Mutating a nanobody against ribosomal silencing factor RsfS

The target was ribosomal silencing factor RsfS: MTEMNKNSSQPVQNDTSAGKDKVRSTELARLAISALEDKKAEDVRVIDIEEVSVLADYFIIATGNNRTQVQAMADEVEMRLGKAGAAPRQIEGYQAANWILLDFGDVIIHLFDAQNRLFYDLERIWKDGTQIDPDAL

The starting nanobody, numbered sequentially along its chain, was: QVQLVESGGGLVQPGGSLRLSCAASGSVSSLVVMGWYRQAPGEQRESVASMNNRGYTLYADSVKGRFTISRDNAKNTVALQMNSLKPEDTAVYYCHAEEVNYGTRKIYWGQGTQVTVSS

In silico complex, binder last:
């Protein structure tokens, strides 16, 4: 095998360089934030966790006021990221919608009702990540 | 790993009471939530009551006012006092404990204990 493949790293369909993955994950995070804002999500928090976890680049948390709104937020995120070519690896908790987890690989989104947002107090998890203003992402 | 050991299930008449108990052992320092789920035949497992490590509680609407969760963080135990029991409370009750990190949620389950409310 040559030291450098003429295609320079990976098959075109499977280019997995870290820099390319971060650009893509940032694009997906922006789409998710826009979807959440359009569905009137409250207290949207974005944490860059690349420096503290190999599991993902972004952790996004948002609150809806009731089950229907939390489900609508999840649906809109899934639709918009799907239009951008990203399907979720996993969706957990959709039925009860007190806490829906949307796992898009490098972007992980947690949607809570207000009661469960307070109950889990994810602020402790956020201490080690870099808080990002959702409007500046 | 975390191990959860339940006790206190059984057969009780409608209107009666039972107290479930659950002790956690192993790597317990990272547990954020302890509580109880239940599953009736043919149904999905559903949350009954949960408590975080600061004392904040959540209850299913169907049990509010009848069930009380309590937790001893020093002993890593959680209990569920179940009063005014109804036939629809019949289920296998599972202790659960949760470890929550960035992007991950790890749930530990007990083996379950049967509660049967029948005359």
């Amino acid at each position: 095998m040559t030291e450098m493949n003429k295609n320079s790293s990976q098959p075109v369909q499977n280019d997995t360089s870290a820099g390319k993955d971060k650009v893509r994950s940032t694009e997906l995070a922006r789409l998710a934030i826009s979807a959440l804002e359009d569905k009137k999500a409250e207290d949207v928090r974005v944490i860059d966790i690349e420096e503290v976890s190999v599991l993902a680049d972004y952790f996004i948390i948002a609150t809806g006021n009731n089950r229907t709104q939390v489900q609508a937020m999840a649906d809109e995120v899934e639709m918009r990221l799907g239009k951008a070519g990203a399907a979720p690896r996993q969706i957990e908790g959709y039925q009860a919608a007190n806490w829906i987890l949307l796992d898009f690989g490098d972007v992980i989104i947690h949607l809570f009702d207000a009661q469960n947002r307070l109950f889990y107090d994810l602020e402790r998890i956020w201490k080690d990540g870099t808080q990002i203003d959702p409007d500046a992402l | 790993q975390v191990q959860l050991v339940e006790s206190g299930g059984g057969l009780v008449q409608p209107g009666g009471s039972l107290r479930l108990s659950c002790a956690a052992s192993g790597s317990v320092s990272s547990l954020v939530v302890m509580g109880w789920y239940r599953q009736a035949p043919g149904e999905q497992r559903e949350s009954v009551a949960s408590m975080n490590n600061r004392g904040y509680t959540l209850y299913a609407d169907s049990v509010k006012g009848r069930f009380t969760i309590s937790r001893d963080n020093a002993k890593n135990t959680v209990a569920l006092q179940m009063n005014s029991l109804k036939p629809e409370d019949t289920a296998v009750y599972y202790c659960h404990a949760e470890e929550v990190n960035y992007g991950t949620r790890k749930i530990y389950w007990g083996q379950g204990t049967q509660v049967t409310v029948s005359s």

All structures and changes in binding were computed by a predictive model, not measured.

The first mutant changed V to W at position 33 in CDR1 and N to W at position 52 in CDR2. V33 had rested against target F119 and Y120, while N52 touched F119 and hydrogen-bonded to its backbone. Predicted affinity was far lower, and the starting design remained the current lead. No reliable binding arrangement emerged, perhaps because two bulky indoles could not fit around F119.

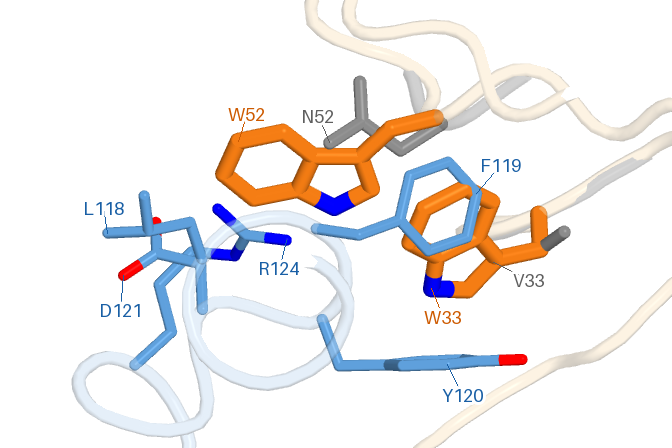
V to W at position 33 and N to W at position 52 are overlaid on the earlier pose near target F119 and Y120, with old side chains gray, new ones orange and target residues blue. Each close-up shows one of several predicted models, with close polar atoms joined by dashes; some don't hold up in repeat predictions, and the text doesn't count them.

The next mutant combined V to A at position 33 with three CDR3 mutations: E to D at position 98, N to V at position 101 and G to F at position 103. V33 had touched target F119 and Y120, E98 had hydrogen-bonded to Y120, N101 had no lasting contact, and G103 only grazed target F59 and I108. This was a better predicted binder and became the current lead. The nanobody shifted, with A33 and D98 preserving the old contacts and D98 also reaching target W99. V101 stayed free, while F103 lay against target I49, S53 and W126 and made a backbone hydrogen bond to H110. Filling this largely nonpolar patch probably helped, although no one mutation could be credited.

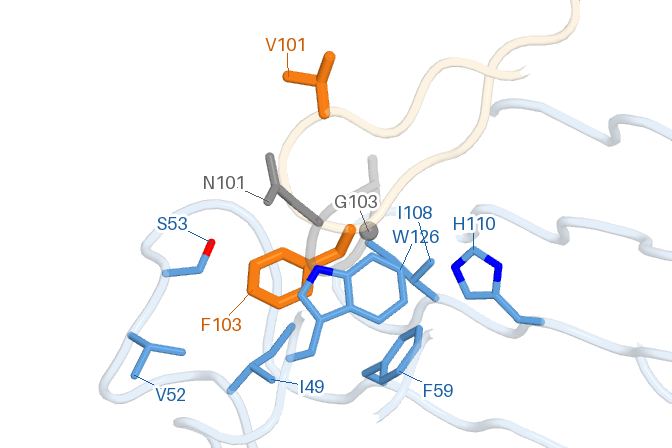
G to F at position 103 and N to V at position 101 are shown with target I49, S53, H110 and W126.

Two CDR3 mutations followed, F to W at position 103 and I to Q at position 107. F103 had occupied the patch around target I49 and W126, and I107 had touched target E92, bonding to it through its own backbone. The pair was predicted to be beneficial and was carried forward. W103 kept the phenylalanine's contacts and added target V52, while Q107 hydrogen-bonded to E92. Wider nonpolar coverage, an amide suited to a carboxylate, or both could explain the gain.

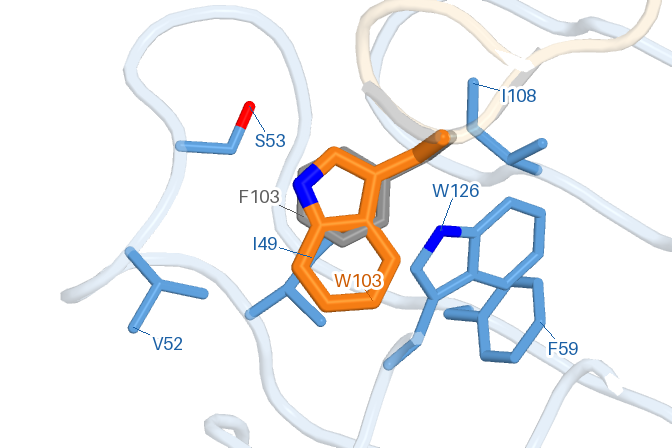
F to W at position 103 is shown among target I49, V52, S53 and W126.

Another mutant carried N to D at position 52 and T to V at position 104. N52 had bonded to the backbone of target F119, and T104 had brushed target L101, D103 and H110. It was predicted to bind worse than the current lead. D52 still touched F119 but lost the hydrogen bond, and V104 made only marginal contacts. Aspartate lacks the donor group of asparagine, a plausible cause, though the two mutations were not separated.

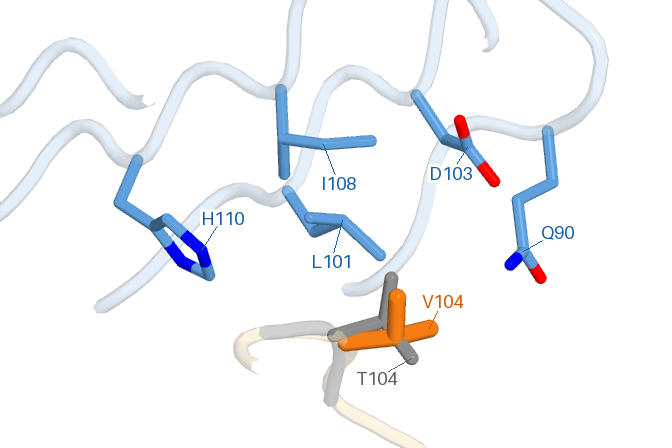
T to V at position 104 is shown near target Q90, L101, D103 and H110.

Next came R to A at position 54 and R to G at position 105. R54 had formed a salt bridge with target D121, while lying near the like-charged target R124. R105 had lain along target W99 and L101 and hydrogen-bonded to the W99 backbone. The mutant was a much poorer predicted binder and was set aside. A54 had no stable contact, G105 scarcely reached the target, and binder Q107 let go of E92. Removing both long side chains probably cost packing as well as polar bonds.

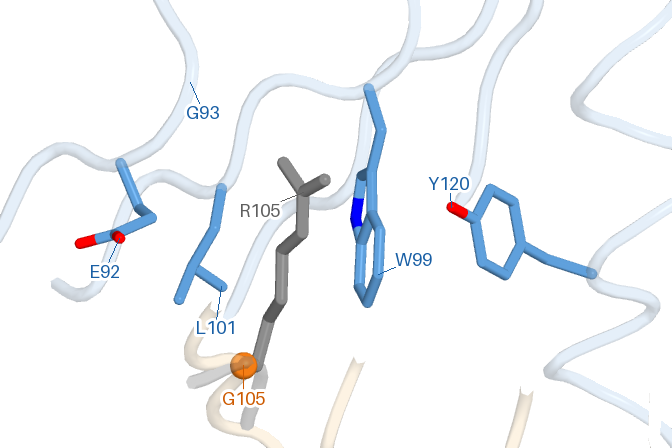
R to G at position 105 is shown beside target E92, W99 and L101.

In CDR2, L to Q at position 58 replaced a leucine that nestled against target Q115, N116 and F119. The mutation was predicted to be deleterious and was not kept. Q58 hydrogen-bonded to both Q115 and N116, but no longer packed against N116. Polar groups must shed water to pair up, so the new bonds may not have repaid the loss of leucine's nonpolar fit.

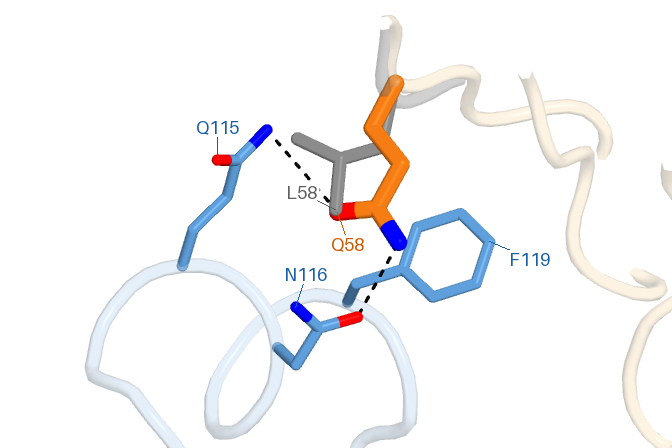
L to Q at position 58 is shown with target Q115, N116 and F119.

A further mutant paired S to G at position 30 with L to M at position 58. S30 in CDR1 had no regular partner, whereas L58 had touched target Q115, N116 and F119. Predicted affinity was lower than for the current lead. G30 stayed clear of the target and M58 retained all three neighbors, though binder V100 lost contact with target W126. The local contacts offered little explanation, and added flexibility at either position was only a possibility.

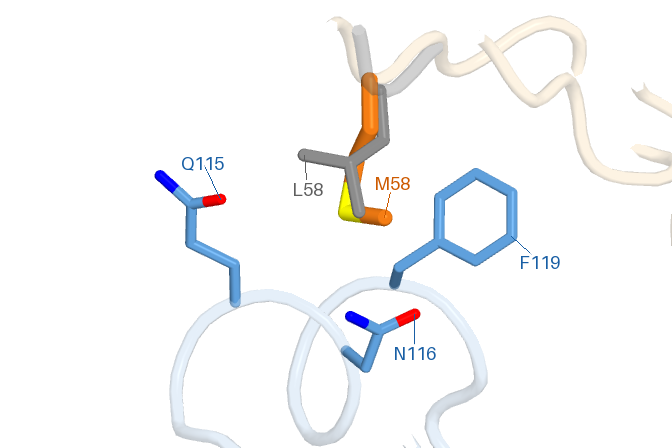
L to M at position 58 is shown against target Q115, N116 and F119.

Four mutations were then combined: V to Y at position 32, N to Y at position 52, D to S at position 98 and W to F at position 103. Binder V32 and D98 had contacted target Y120, N52 had bonded to F119, and W103 had covered the patch around I49 and W126. The mutant was predicted to bind far worse and was dropped. The model found no dependable placement for it. As in the first mutant, a large ring at position 52 may have crowded F119, but the cause could not be isolated.

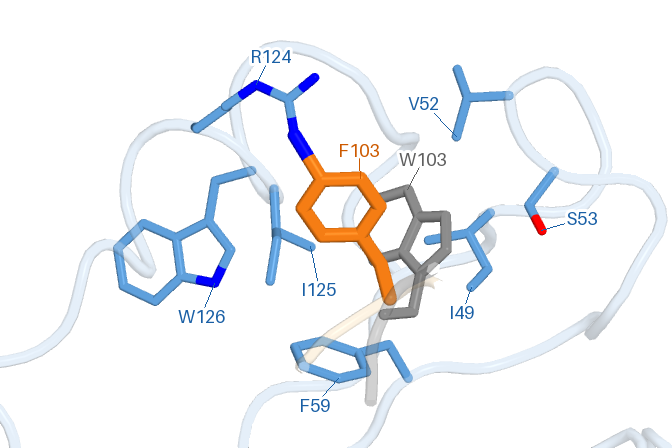
W to F at position 103 is shown with target I49, V52, F59 and W126.

On its own, T to I at position 104 altered a residue that only skimmed target L101, D103 and H110. The mutation was predicted to be roughly neutral, and threonine was retained. I104 packed against target D103 and I108. Any benefit from the nonpolar contact may have been offset by covering a carboxylate.

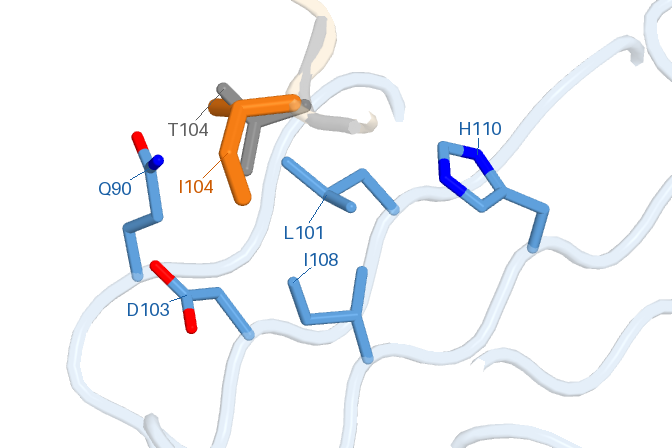
T to I at position 104 is shown near target L101, D103 and I108.

The following mutant had L to R at position 58 and W to F at position 103. L58 had sat against target Q115, N116 and F119, and W103 against I49, V52, S53 and W126. It was a far poorer predicted binder than the current lead. R58 kept its neighbors and hydrogen-bonded to N116, while F103 touched target F59 but lost V52 and W126. A charge beside F119 and a smaller ring in the nonpolar patch could each have contributed.

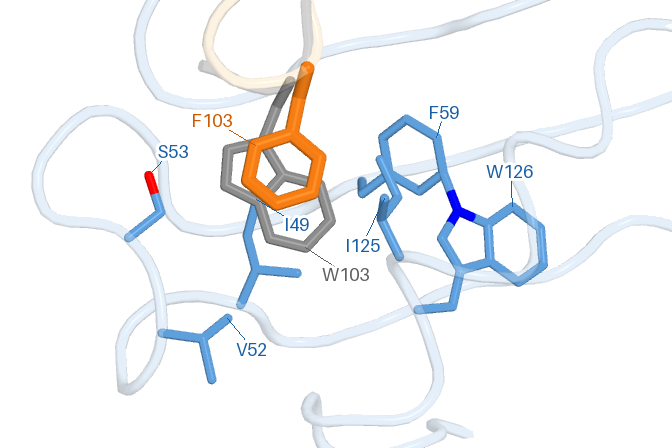
W to F at position 103 is shown among target I49, V52, S53, F59 and W126.

L to E at position 58 changed only the leucine lying against target Q115, N116 and F119. Predicted affinity was much lower, so leucine stayed. E58 hydrogen-bonded to Q115 but gave up N116, and binder V100 again parted from target W126. The penalty exceeded that for the similarly shaped glutamine, suggesting that partly burying a negative charge here was especially costly.

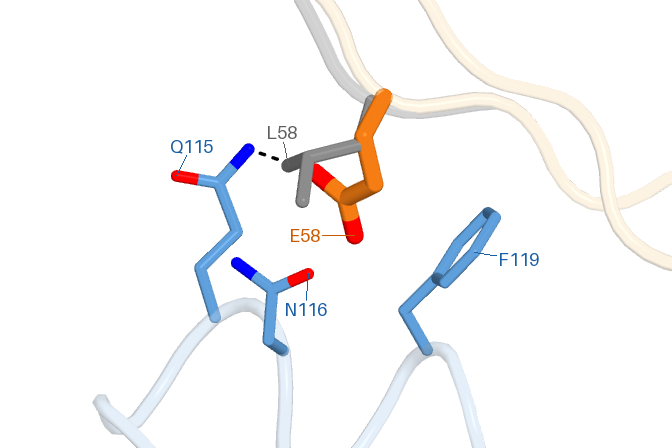
L to E at position 58 is shown beside target Q115, N116 and F119.

Back in CDR3, Y to D at position 102 removed a ring that had originally touched target I49, V52, F59 and W126 but now rested only on L55. This mutant was predicted to bind better and became the current lead. D102 hardly met the target, just brushing I108, while binder T104 gained packing against target L101. The direct contacts did not explain the gain, although the smaller residue may have let the loop settle more closely.

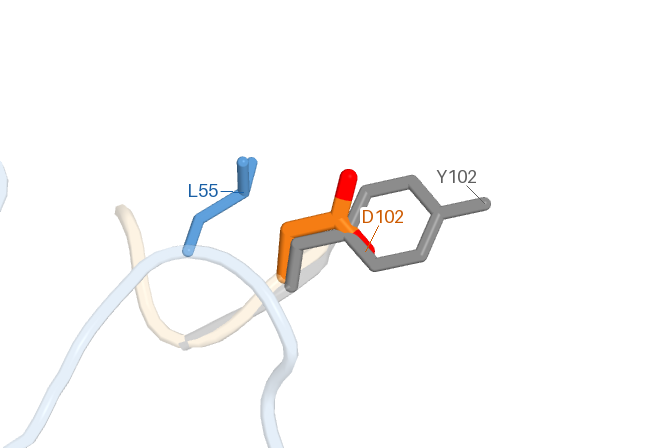
Y to D at position 102 is shown with target L55.

The next mutant joined T to R at position 104 with R to Y at position 105. T104 had packed against target L101 and I108, and R105 against W99 and L101, with a bond to the W99 backbone. The pair was predicted to be strongly deleterious and was discarded. R104 formed a salt bridge with target D103 and bonded to the backbone of target G105, but approached the positive target R89. Y105 kept the arginine's contacts, yet binder Q107 lost its hydrogen bond to E92. That loss or the charge repulsion may have outweighed the new bonds.

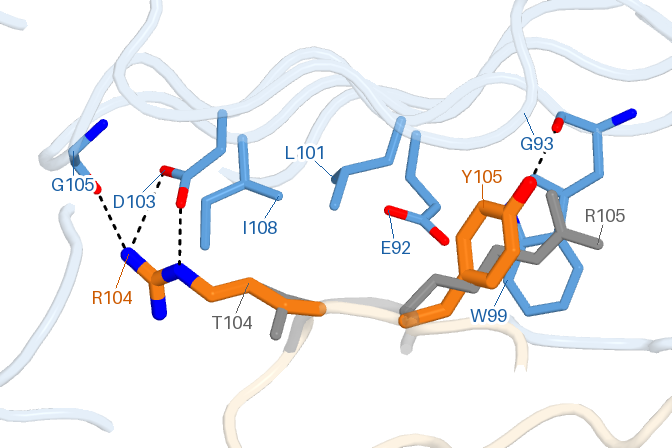
T to R at position 104 and R to Y at position 105 are shown with target E92, W99, L101 and D103.

Y to I at position 56 was then combined with R to Q at position 105. Y56 had only glanced off target F119, while R105 had engaged W99 and L101. The mutant was predicted to bind much worse than the current lead. I56 remained peripheral. Q105 packed against target E92, W99 and L101 without the backbone bond, and the link from binder Q107 to E92 disappeared again. Position 105 seemed the likelier cause.

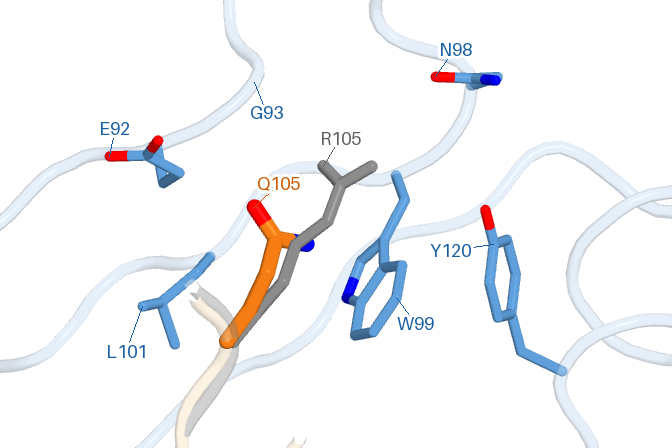
R to Q at position 105 is shown near target E92, W99 and L101.

Another mutant contained V to D at position 100 and T to H at position 104. V100 had touched target W99 and W126, and T104 had touched L101 and I108. Predicted affinity was far lower, and neither mutation was kept. D100 traded both tryptophans for a salt bridge with target R124, H104 hydrogen-bonded to target D103, and binder W103 slipped from W126 toward I125. The new polar bonds probably could not replace the lost nonpolar packing.

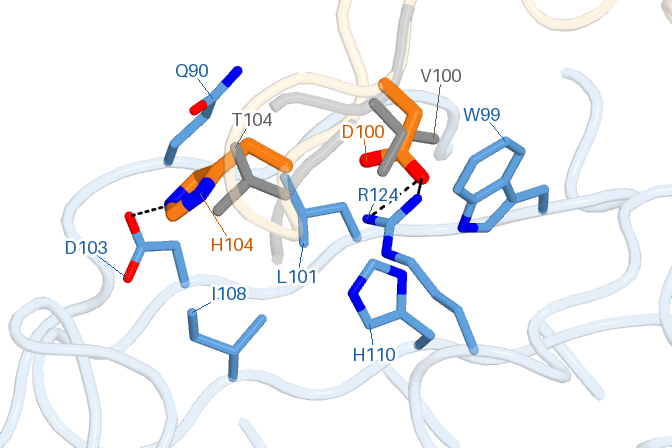
V to D at position 100 and T to H at position 104 are shown with target W99, L101, D103 and R124.

R to F at position 105, made alone, replaced the arginine that lay on target W99 and L101 and bonded to the W99 backbone. The result was a much poorer predicted binder, and arginine stayed. F105 packed against target W99, L101 and H110 but lost the hydrogen bond. Binder V100, T104 and Q107 each lost an interaction too. All four replacements at position 105 had coincided with loss of the bond between Q107 and target E92, suggesting that arginine helped organize the loop.

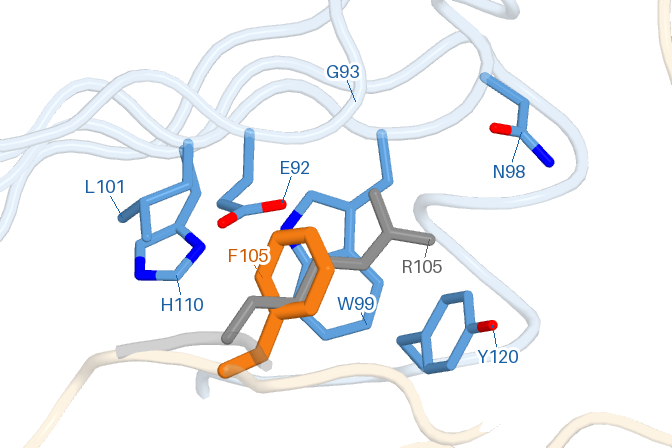
R to F at position 105 is shown among target E92, W99, L101 and H110.

A further mutant carried K to H at position 106 and Q to R at position 107. K106 had no lasting contact, and Q107 had packed against and hydrogen-bonded to target E92. It was predicted to bind worse, leaving the current lead unchanged. H106 stayed free, R107 bonded to target Y120 instead, and binder R105 formed a salt bridge with E92. Meanwhile binder D98 lost contact with target W99, and T104 with L101, so the rearrangement may have loosened the loop's fit.

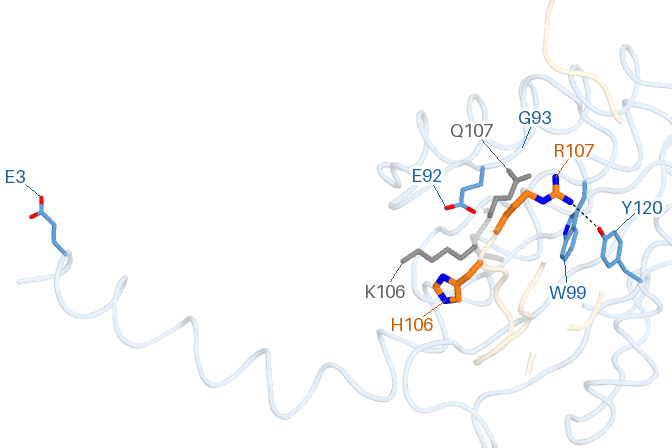
K to H at position 106 and Q to R at position 107 are shown with target E92, W99 and Y120.

The best design overall carried A33, D98, V101, D102, W103 and Q107, and was a far better predicted binder than the starting nanobody, with a confidently modelled interface. Its sequence was: QVQLVESGGGLVQPGGSLRLSCAASGSVSSLVAMGWYRQAPGEQRESVASMNNRGYTLYADSVKGRFTISRDNAKNTVALQMNSLKPEDTAVYYCHADEVVDWTRKQYWGQGTQVTVSS

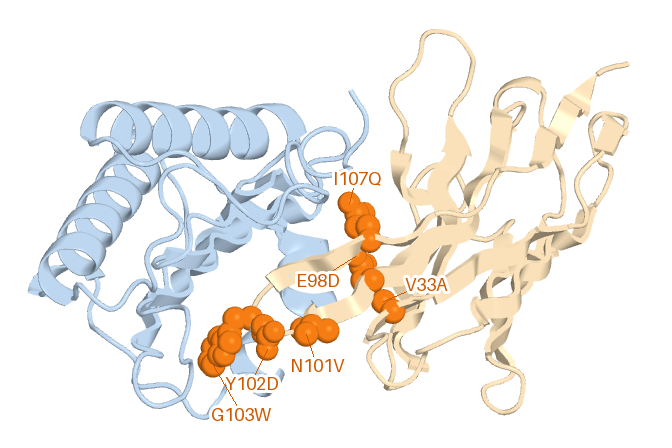
The final complex is shown with the target pale blue, the binder pale orange and side chains that differ from the start as orange spheres.

The predictions favored a binder that gripped both the helical surface around target F119 and Y120 and the neighboring strands and loops. On the helical side, they favored small A33, N52 as a donor to the F119 backbone, D98 bonded to Y120, and nonpolar L58 against Q115, N116 and F119. In the rest of CDR3, they favored V100 between target W99 and W126, a large aromatic at position 103 over I49, V52, F59 and W126, R105 along W99 and L101, and Q107 paired with E92. Aspartate was preferred to tyrosine at position 102, and position 104 tolerated threonine or isoleucine. The clearest things to avoid were glutamine or glutamate at position 58 and replacement of R105. Combined mutants also argued against bulky rings at positions 33 and 52 and a charge at position 100. New hydrogen bonds and salt bridges did not raise predicted affinity when they came at the expense of existing packing.